User: The target is a bacterial sulfur carrier protein, and the site mixes exposed hydrophobic and aromatic side chains with charged ones. How can a nanobody cover the greasy parts while accommodating the charges?

Target: MKLRINGEIREFENNLTNVSELLSALKINSRFVAVELNGKVIYKEDFDKTLIKEGDKVEVVSFVGGG

Starting nanobody: QVQLQESGGGLVMTGGSLRLSCAVSGRIDSNYFFAWFRQAPGKEREFVSGMLAPGSGTYSADSVKDRFTISRDKTKNTVYLQMNSLKPEDTAVYYCAALRISQASSLDSPSSYAYWGQGTQVTVSS

Predicted structure:
Amino acid sequence: MKLRINGEIREFENNLTNVSELLSALKINSRFVAVELNGKVIYKEDFDKTLIKEGDKVEVVSFVGGG
Amino acid sequence: QVQLQESGGGLVMTGGSLRLSCAVSGRIDSNYFFAWFRQAPGKEREFVSGMLAPGSGTYSADSVKDRFTISRDKTKNTVYLQMNSLKPEDTAVYYCAALRISQASSLDSPSSYAYWGQGTQVTVSS
């Protein structure tokens, strides 16, 4: 599966189903993450319900420093 | 374009409370994240608390998470920071800031924020 993540094409060995699986594959373990899928903000309660397709555009922003 | 203006700072005793306000003007859509930063003399600006523009996604730094609460009133286009149990180490200039999610590299880096208010001073005395 190929996705555009933060402006760069990323290829994943397995097909990802939803936003939660994408965040796990990116190894994002921040206490808060902002996700925009194809221009639309996705809330944490919808991560499991929001499907991802080949070629989707995803912006992922989190906290870099410790909190 | 987004414009931000803080108010509500002042002098308060240890253990006291203040509510900061950030008046927001300009075009706001759901893709914005609002944050409060603070800067004490001789230190870098540090993230305090932030929220997604639609209202339900909030996060506060560990040092303030039990004492400070960020909120937003969409009808008044105002972001608030409720500060309780204030300590002398909370003394700083507090800044309201905004970023668009698609244009940011991190939520806690000041360089990711395109829009800033002028700041409001909070002084906590013992």
């Amino acid at each position: 599966m190929k996705l555009r993540i933060n402006g760069e094409i990323r290829e994943f060995e397995n097909n990802l189903t939803n936003v939660s699986e994408l965040l796990s594959a990116l190894k994002i373990n921040s206490r808060f993450v902002a996700v925009e899928l194809n221009g639309k903000v996705i809330y944490k309660e919808d991560f499991d319900k929001t499907l991802i397709k080949e070629g989707d555009k995803v912006e992922v922003v989190s906290f870099v420093g410790g909190g | 374009q987004v414009q931000l203006q803080e108010s509500g700072g002042g002098l308060v005793m240890t253990g006291g409370s203040l509510r900061l306000s950030c008046a927001v003007s300009g075009r706001i859509d759901s893709n914005y994240f609002f944050a409060w930063f603070r800067q004490a003399p001789g230190k870098e600006r540090e993230f305090v608390s932030g929220m997604l523009a639609p209202g339900s996604g909030t996060y506060s730094a560990d040092s303030v998470k039990d004492r400070f609460t960020i909120s937003r009133d969409k009808t008044k286009n105002t972001v608030y920071l409720q500060m309780n149990s204030l300590k002398p180490e909370d003394t700083a200039v507090y800044y309201c800031a905004a970023l668009r999610i698609s244009q940011a590299s991190s939520l806690d880096s000041p360089s990711s924020y395109a829009y800033w208010g002028q700041g409001t001073q909070v002084t906590v005395s013992s």

Model: It needs close nonpolar packing that leaves polar groups with partners or water. All structures and effects on binding here are computed by structure prediction, not measured. Numbering is sequential along each chain, not an antibody scheme. Every replacement is in the nanobody, and each mutant is compared with the parent, the best design so far.

User: What does p.Pro54Ile do in CDR2?

Model: Predicted affinity decreases. Pro54 rests against target Tyr43, whereas the mutant cannot be placed reliably. A bulkier, branched side chain may fit this loop poorly.

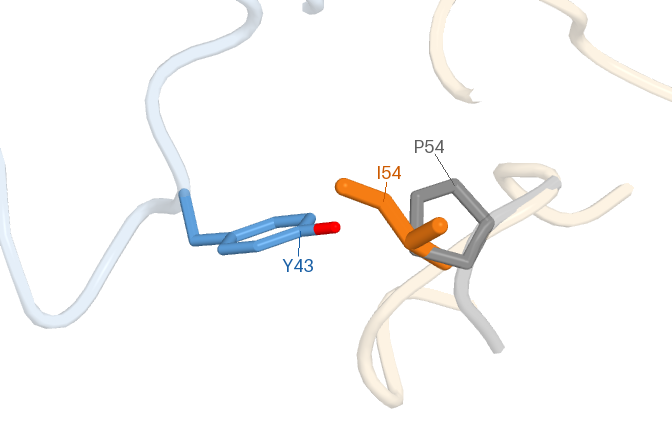
Replacement p.Pro54Ile overlaid on the parent's pose near target Tyr43, with the old side chain gray, the new orange and target residues blue. Here and below, any dashes link polar atoms that lie close in one sampled model; the text counts only contacts that most of the models share.

User: And p.Leu52Thr, in the same loop?

Model: It is predicted to weaken binding greatly. Leu52 lies against target Phe32 and Tyr43, and with threonine the pose is uncertain. A shorter, polar side chain probably covers those rings less well.

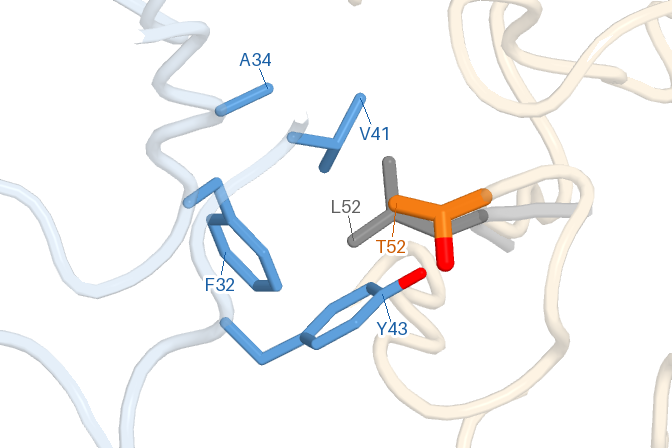
Replacement p.Leu52Thr with target Phe32, Ala34, Val41 and Tyr43.

User: What about p.Ser102Lys/p.Leu107Tyr in CDR3?

Model: The modelled interaction gets much weaker. Ser102 touches target Glu59, while Leu107 nestles among target Phe32, Val61, Ser62 and Phe63, with a backbone-to-backbone hydrogen bond to that serine. No dependable pose emerges, and this pair alone cannot apportion the loss.

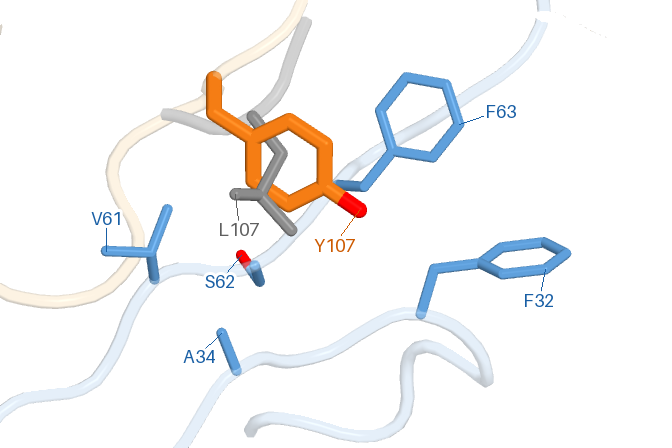
Replacement p.Leu107Tyr with target Phe32, Ala34, Val61, Ser62 and Phe63.

User: Then p.Leu107Tyr alone?

Model: Predicted affinity decreases, again without a reliable pose. The largely nonpolar space around Leu107 may not accommodate a ring and its hydroxyl. The loss is smaller than the pair's, suggesting that Lys102 adds its own cost.

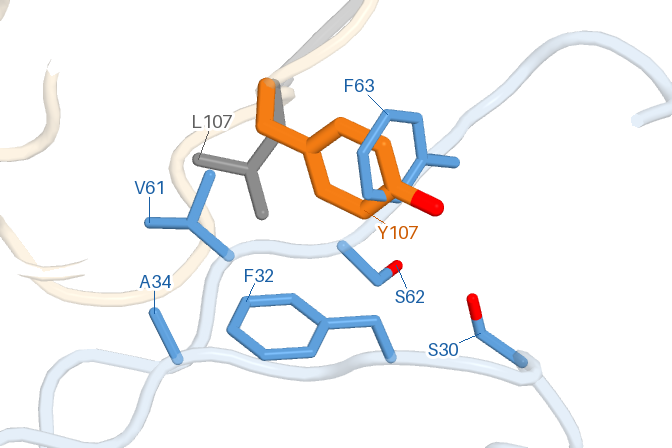
Replacement p.Leu107Tyr overlaid on the parent's pose near target Phe32, Val61, Ser62 and Phe63.

User: How does p.Pro54Gly fare?

Model: It is predicted to strengthen binding, and this mutant becomes the parent. Glycine only grazes target Tyr43, where proline packed, so added contact is not the explanation. Together with the isoleucine result, this suggests the loop benefits from less bulk or more backbone freedom.

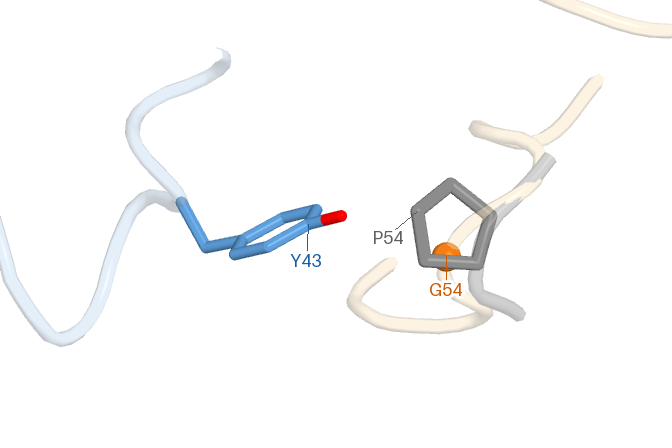
Replacement p.Pro54Gly beside target Tyr43.

User: And p.Ser102Gly?

Model: The modelled interaction gets weaker, so Ser102 stays. Serine sits against target Glu59, but glycine merely brushes target Glu36 and Glu59. Removing the side chain probably sacrifices a small, useful contact.

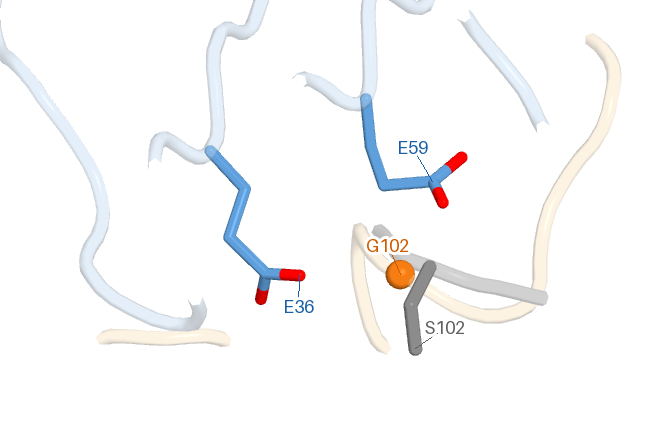
Replacement p.Ser102Gly with target Glu36 and Glu59.

User: What happens with p.Tyr59Met/p.Leu107Phe?

Model: Predicted affinity decreases. In CDR2, Met59 keeps tyrosine's packing on target Arg31, Phe32 and Phe63, but loses the contact and backbone hydrogen bond that the parent makes with target Gly67. Phe107 retains leucine's contacts and also reaches target Val33 and Ala34.

Elsewhere, nanobody Asn31 loses its hydrogen bond to the backbone of target Gly39, and nanobody Ser102 leaves target Glu59. The interface may shift unfavorably, though neither replacement can be singled out.

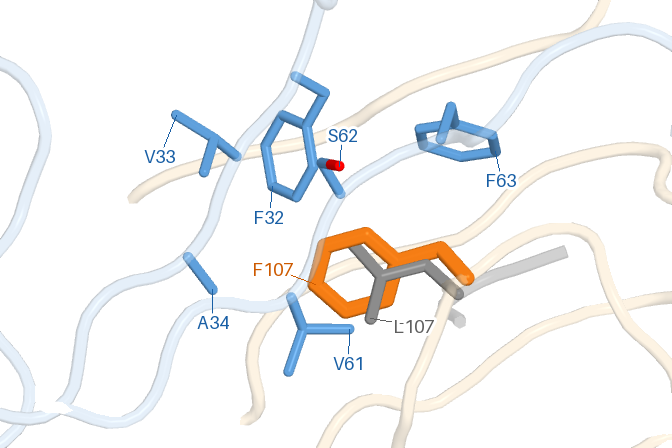
Replacement p.Leu107Phe with target Phe32, Val33, Ala34, Val61, Ser62 and Phe63.

User: What does p.Ser102Arg do beside the target's glutamates?

Model: It is predicted to diminish binding sharply. Arginine touches target Glu59 as serine does, but forms no salt bridge. The contacts do not explain so large a loss, though a long, charged side chain may be hard to house here.

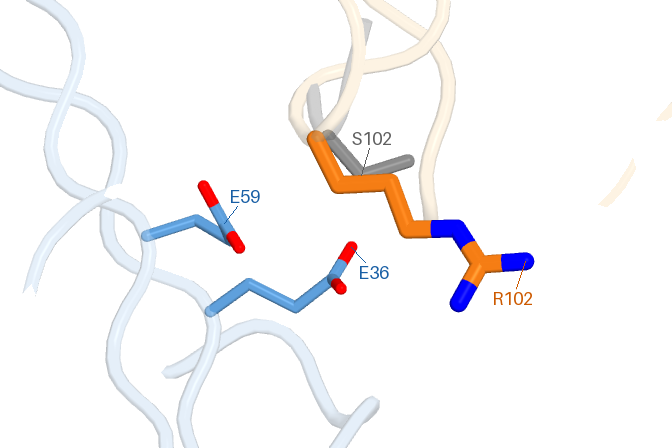
Replacement p.Ser102Arg with target Glu36 and Glu59.

User: And p.Ser106Leu, further along CDR3?

Model: Predicted affinity decreases steeply. Ser106 lies against target Val64, a plausible partner for leucine, yet the mutant has no trustworthy pose. The extra bulk might disturb the neighboring stretch of CDR3.

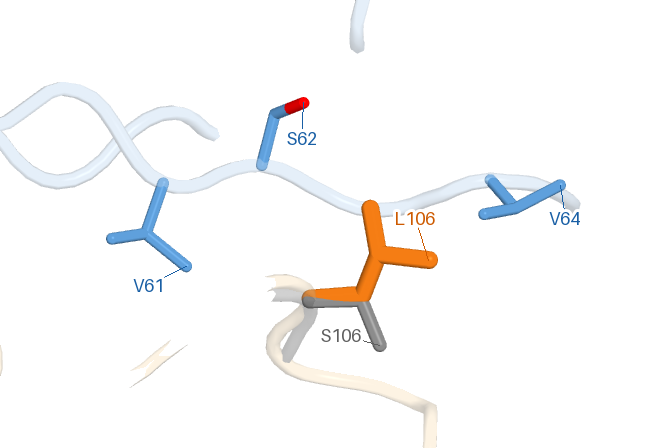
Replacement p.Ser106Leu with target Val61, Ser62 and Val64.

User: How about p.Tyr59Ile?

Model: The modelled interaction gets stronger, making this the new parent. Isoleucine keeps the packing on target Arg31, Phe32 and Phe63 while giving up target Gly67, so that hydrogen bond appears dispensable. CDR3 also adjusts: Asp108 gains contact with target Val64 as Ser106 loses it, and Leu107 no longer packs against target Phe63. A compact hydrophobic side chain may let the surfaces settle together better.

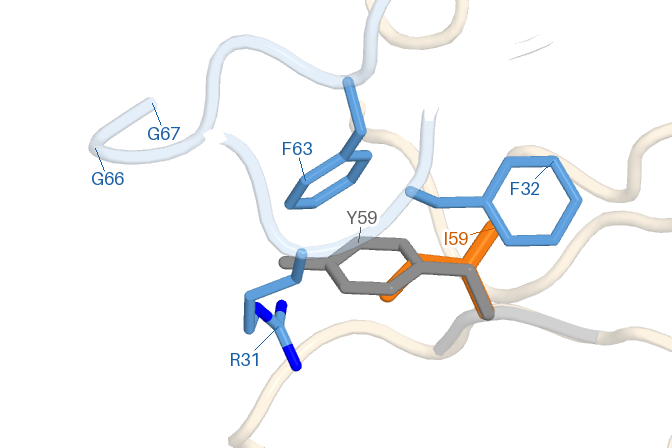
Replacement p.Tyr59Ile with target Arg31, Phe32, Phe63, Gly66 and Gly67.

User: And next door, p.Thr58Tyr?

Model: It is predicted to weaken binding. Like threonine, tyrosine only skims target Phe32, so the ring finds no real partner. Nanobody Leu107 gains contact with target Ala34, and the contacts leave the loss unexplained.

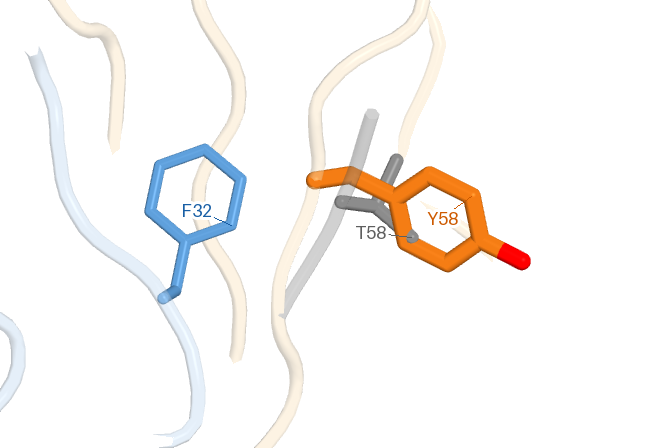
Replacement p.Thr58Tyr near target Phe32.

User: What does p.Ser102Arg do with Ile59 in place?

Model: Predicted affinity again decreases greatly. The parent's serine still touches target Glu59, while this mutant cannot be positioned with confidence. Alongside the glycine and lysine mutants, this suggests that a small side chain matters more here than an opposite charge.

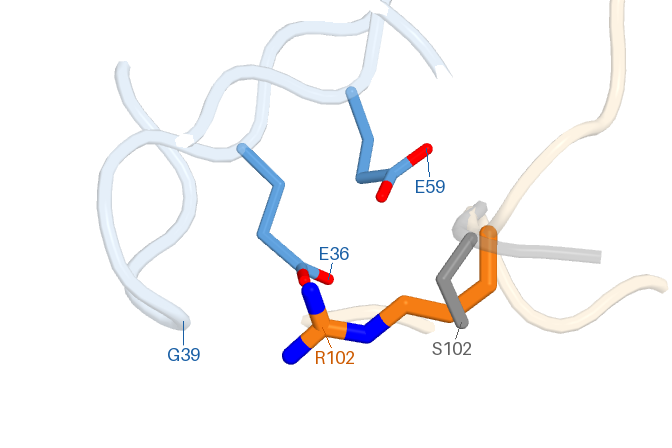
Replacement p.Ser102Arg overlaid on the parent's pose near target Glu36, Gly39 and Glu59.

User: What about p.Ser30Glu/p.Gly57Arg?

Model: The pair is predicted to boost binding, and both replacements carry forward. In CDR1, Ser30 hardly reaches target Val41 and Tyr43, whereas Glu30 hydrogen-bonds to that tyrosine. In CDR2, Gly57 only grazes target Phe32, whereas Arg57 packs against target Phe32 and Lys44.

The new contacts presumably outweigh any repulsion between arginine and that lysine. Since the replacements come together, neither can take the credit alone.

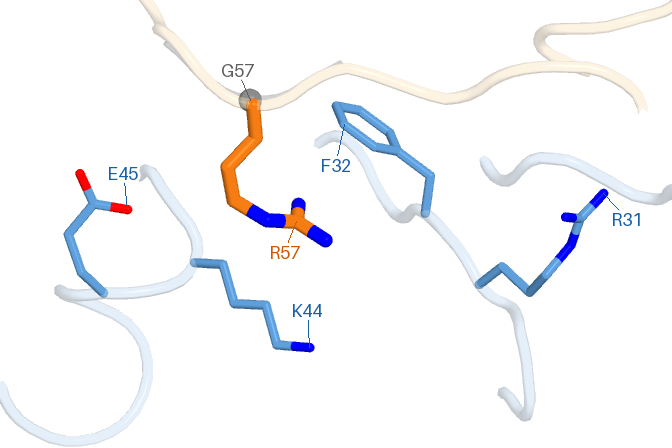
Replacement p.Gly57Arg with target Arg31, Phe32, Lys44 and Glu45.

User: And p.Gln103Glu in CDR3?

Model: Predicted affinity is essentially unchanged, and the parent stays. Neither side chain makes lasting contact with the target, so the added charge probably faces water.

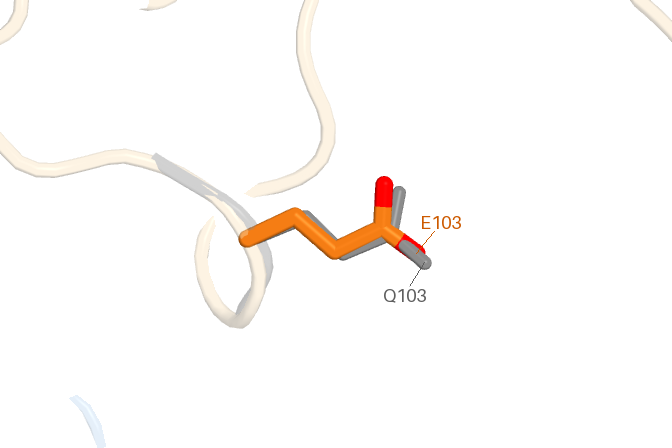
Replacement p.Gln103Glu, with no target residue close enough to draw.

User: How does p.Ile59Lys fare?

Model: The modelled interaction gets far weaker. Ile59 packs against target Arg31, Phe32 and Phe63, and with lysine the pose becomes uncertain. A positive charge between aromatic rings and an arginine probably costs both packing and favorable electrostatics.

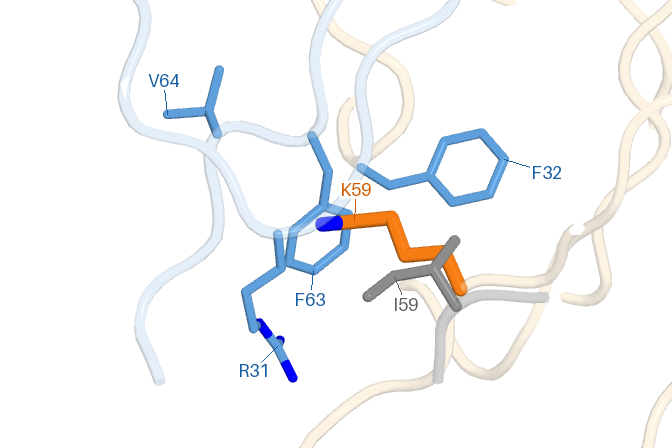
Replacement p.Ile59Lys overlaid on the parent's pose near target Arg31, Phe32, Phe63 and Val64.

User: What of p.Ile101Ser/p.Ala104Trp in CDR3?

Model: Together they are predicted to diminish binding severely. Ile101 covers target Ala34 and Ala104 meets target Val61, but the mutant has no reliable placement. Serine may remove nonpolar cover, tryptophan may crowd the strand, or both.

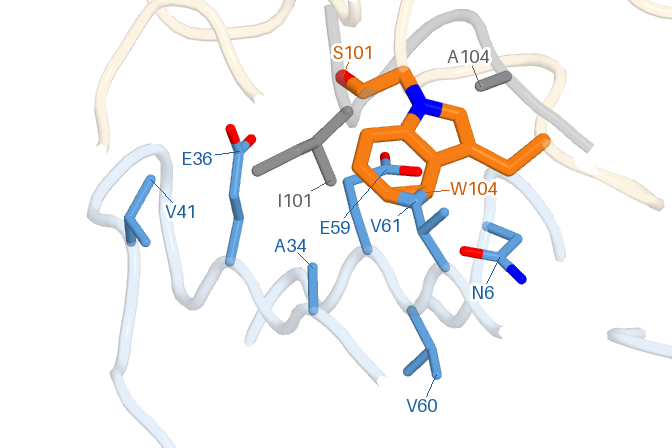
Replacements p.Ile101Ser/p.Ala104Trp with target residues including Ala34, Glu36, Glu59 and Val61.

User: And p.Phe33Ile/p.Ala104Trp?

Model: Predicted affinity decreases drastically, with no dependable pose. Phe33 in CDR1 normally packs against target Phe32, an aromatic pairing that isoleucine cannot reproduce. Trp104, replacing the alanine against target Val61, is common to this mutant and the previous one. That makes it a suspect, but it is never tested alone.

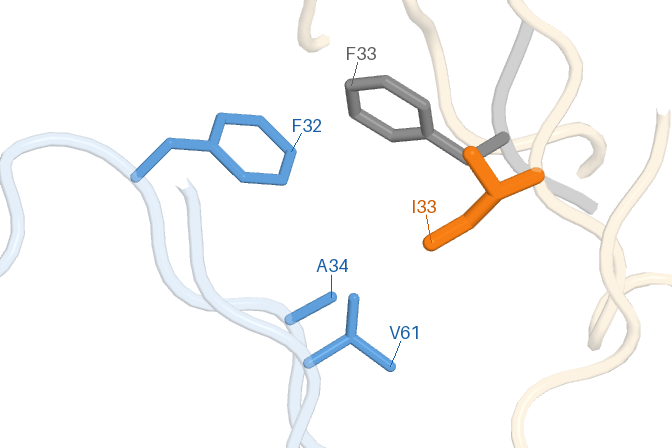
Replacement p.Phe33Ile with target Phe32, Ala34 and Val61.

User: Which design comes out best overall?

Model: The one carrying p.Ser30Glu/p.Pro54Gly/p.Gly57Arg/p.Tyr59Ile. Its predicted binding is far stronger than the starting nanobody's, and its interface is modelled with confidence.

Its sequence is: QVQLQESGGGLVMTGGSLRLSCAVSGRIDENYFFAWFRQAPGKEREFVSGMLAGGSRTISADSVKDRFTISRDKTKNTVYLQMNSLKPEDTAVYYCAALRISQASSLDSPSSYAYWGQGTQVTVSS

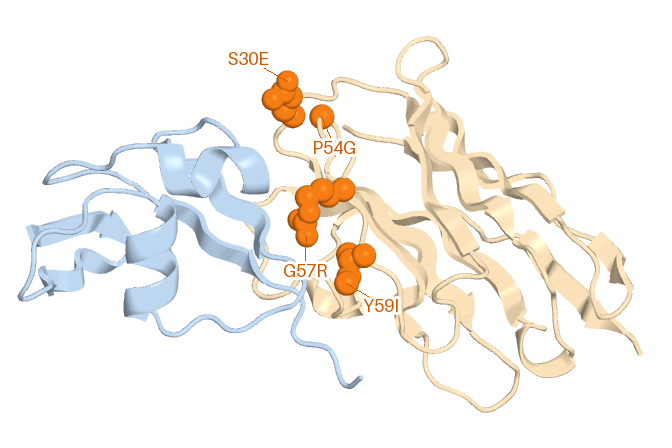
The final complex, with the target pale blue, the nanobody pale orange and side chains that differ from the start as orange spheres.

User: So what does this target want from a binder?

Model: The predictions favor nonpolar cover centered on target Phe32, supplied by nanobody Phe33, Leu52, Ile59, Leu107 and the stalk of Arg57. Leucine suits positions 52 and 107, and isoleucine suits 59. Nanobody Phe47 meets target Phe63, while Ile101 and Ala104 cover target Ala34 and Val61.

Polar contacts surround this core. Nanobody Glu30 hydrogen-bonds to target Tyr43, Asn31 to target Glu36 and Gly39, and Asp108 to the backbone of target Val64 and Gly65. Nanobody Asp62 forms a salt bridge with target Arg31, and the backbone of Leu107 pairs with target Ser62. Most of these are never varied, so their individual worth is unknown.

The predictions also favor glycine at nanobody position 54 and serine at 102 and 106. They disfavor threonine at 52, lysine at 59, glycine or long basic side chains at 102, and added bulk at 54, 58, 106, 107 and possibly 104. A nearby opposite charge or hydrophobic patch is not, by itself, a reason to enlarge a side chain.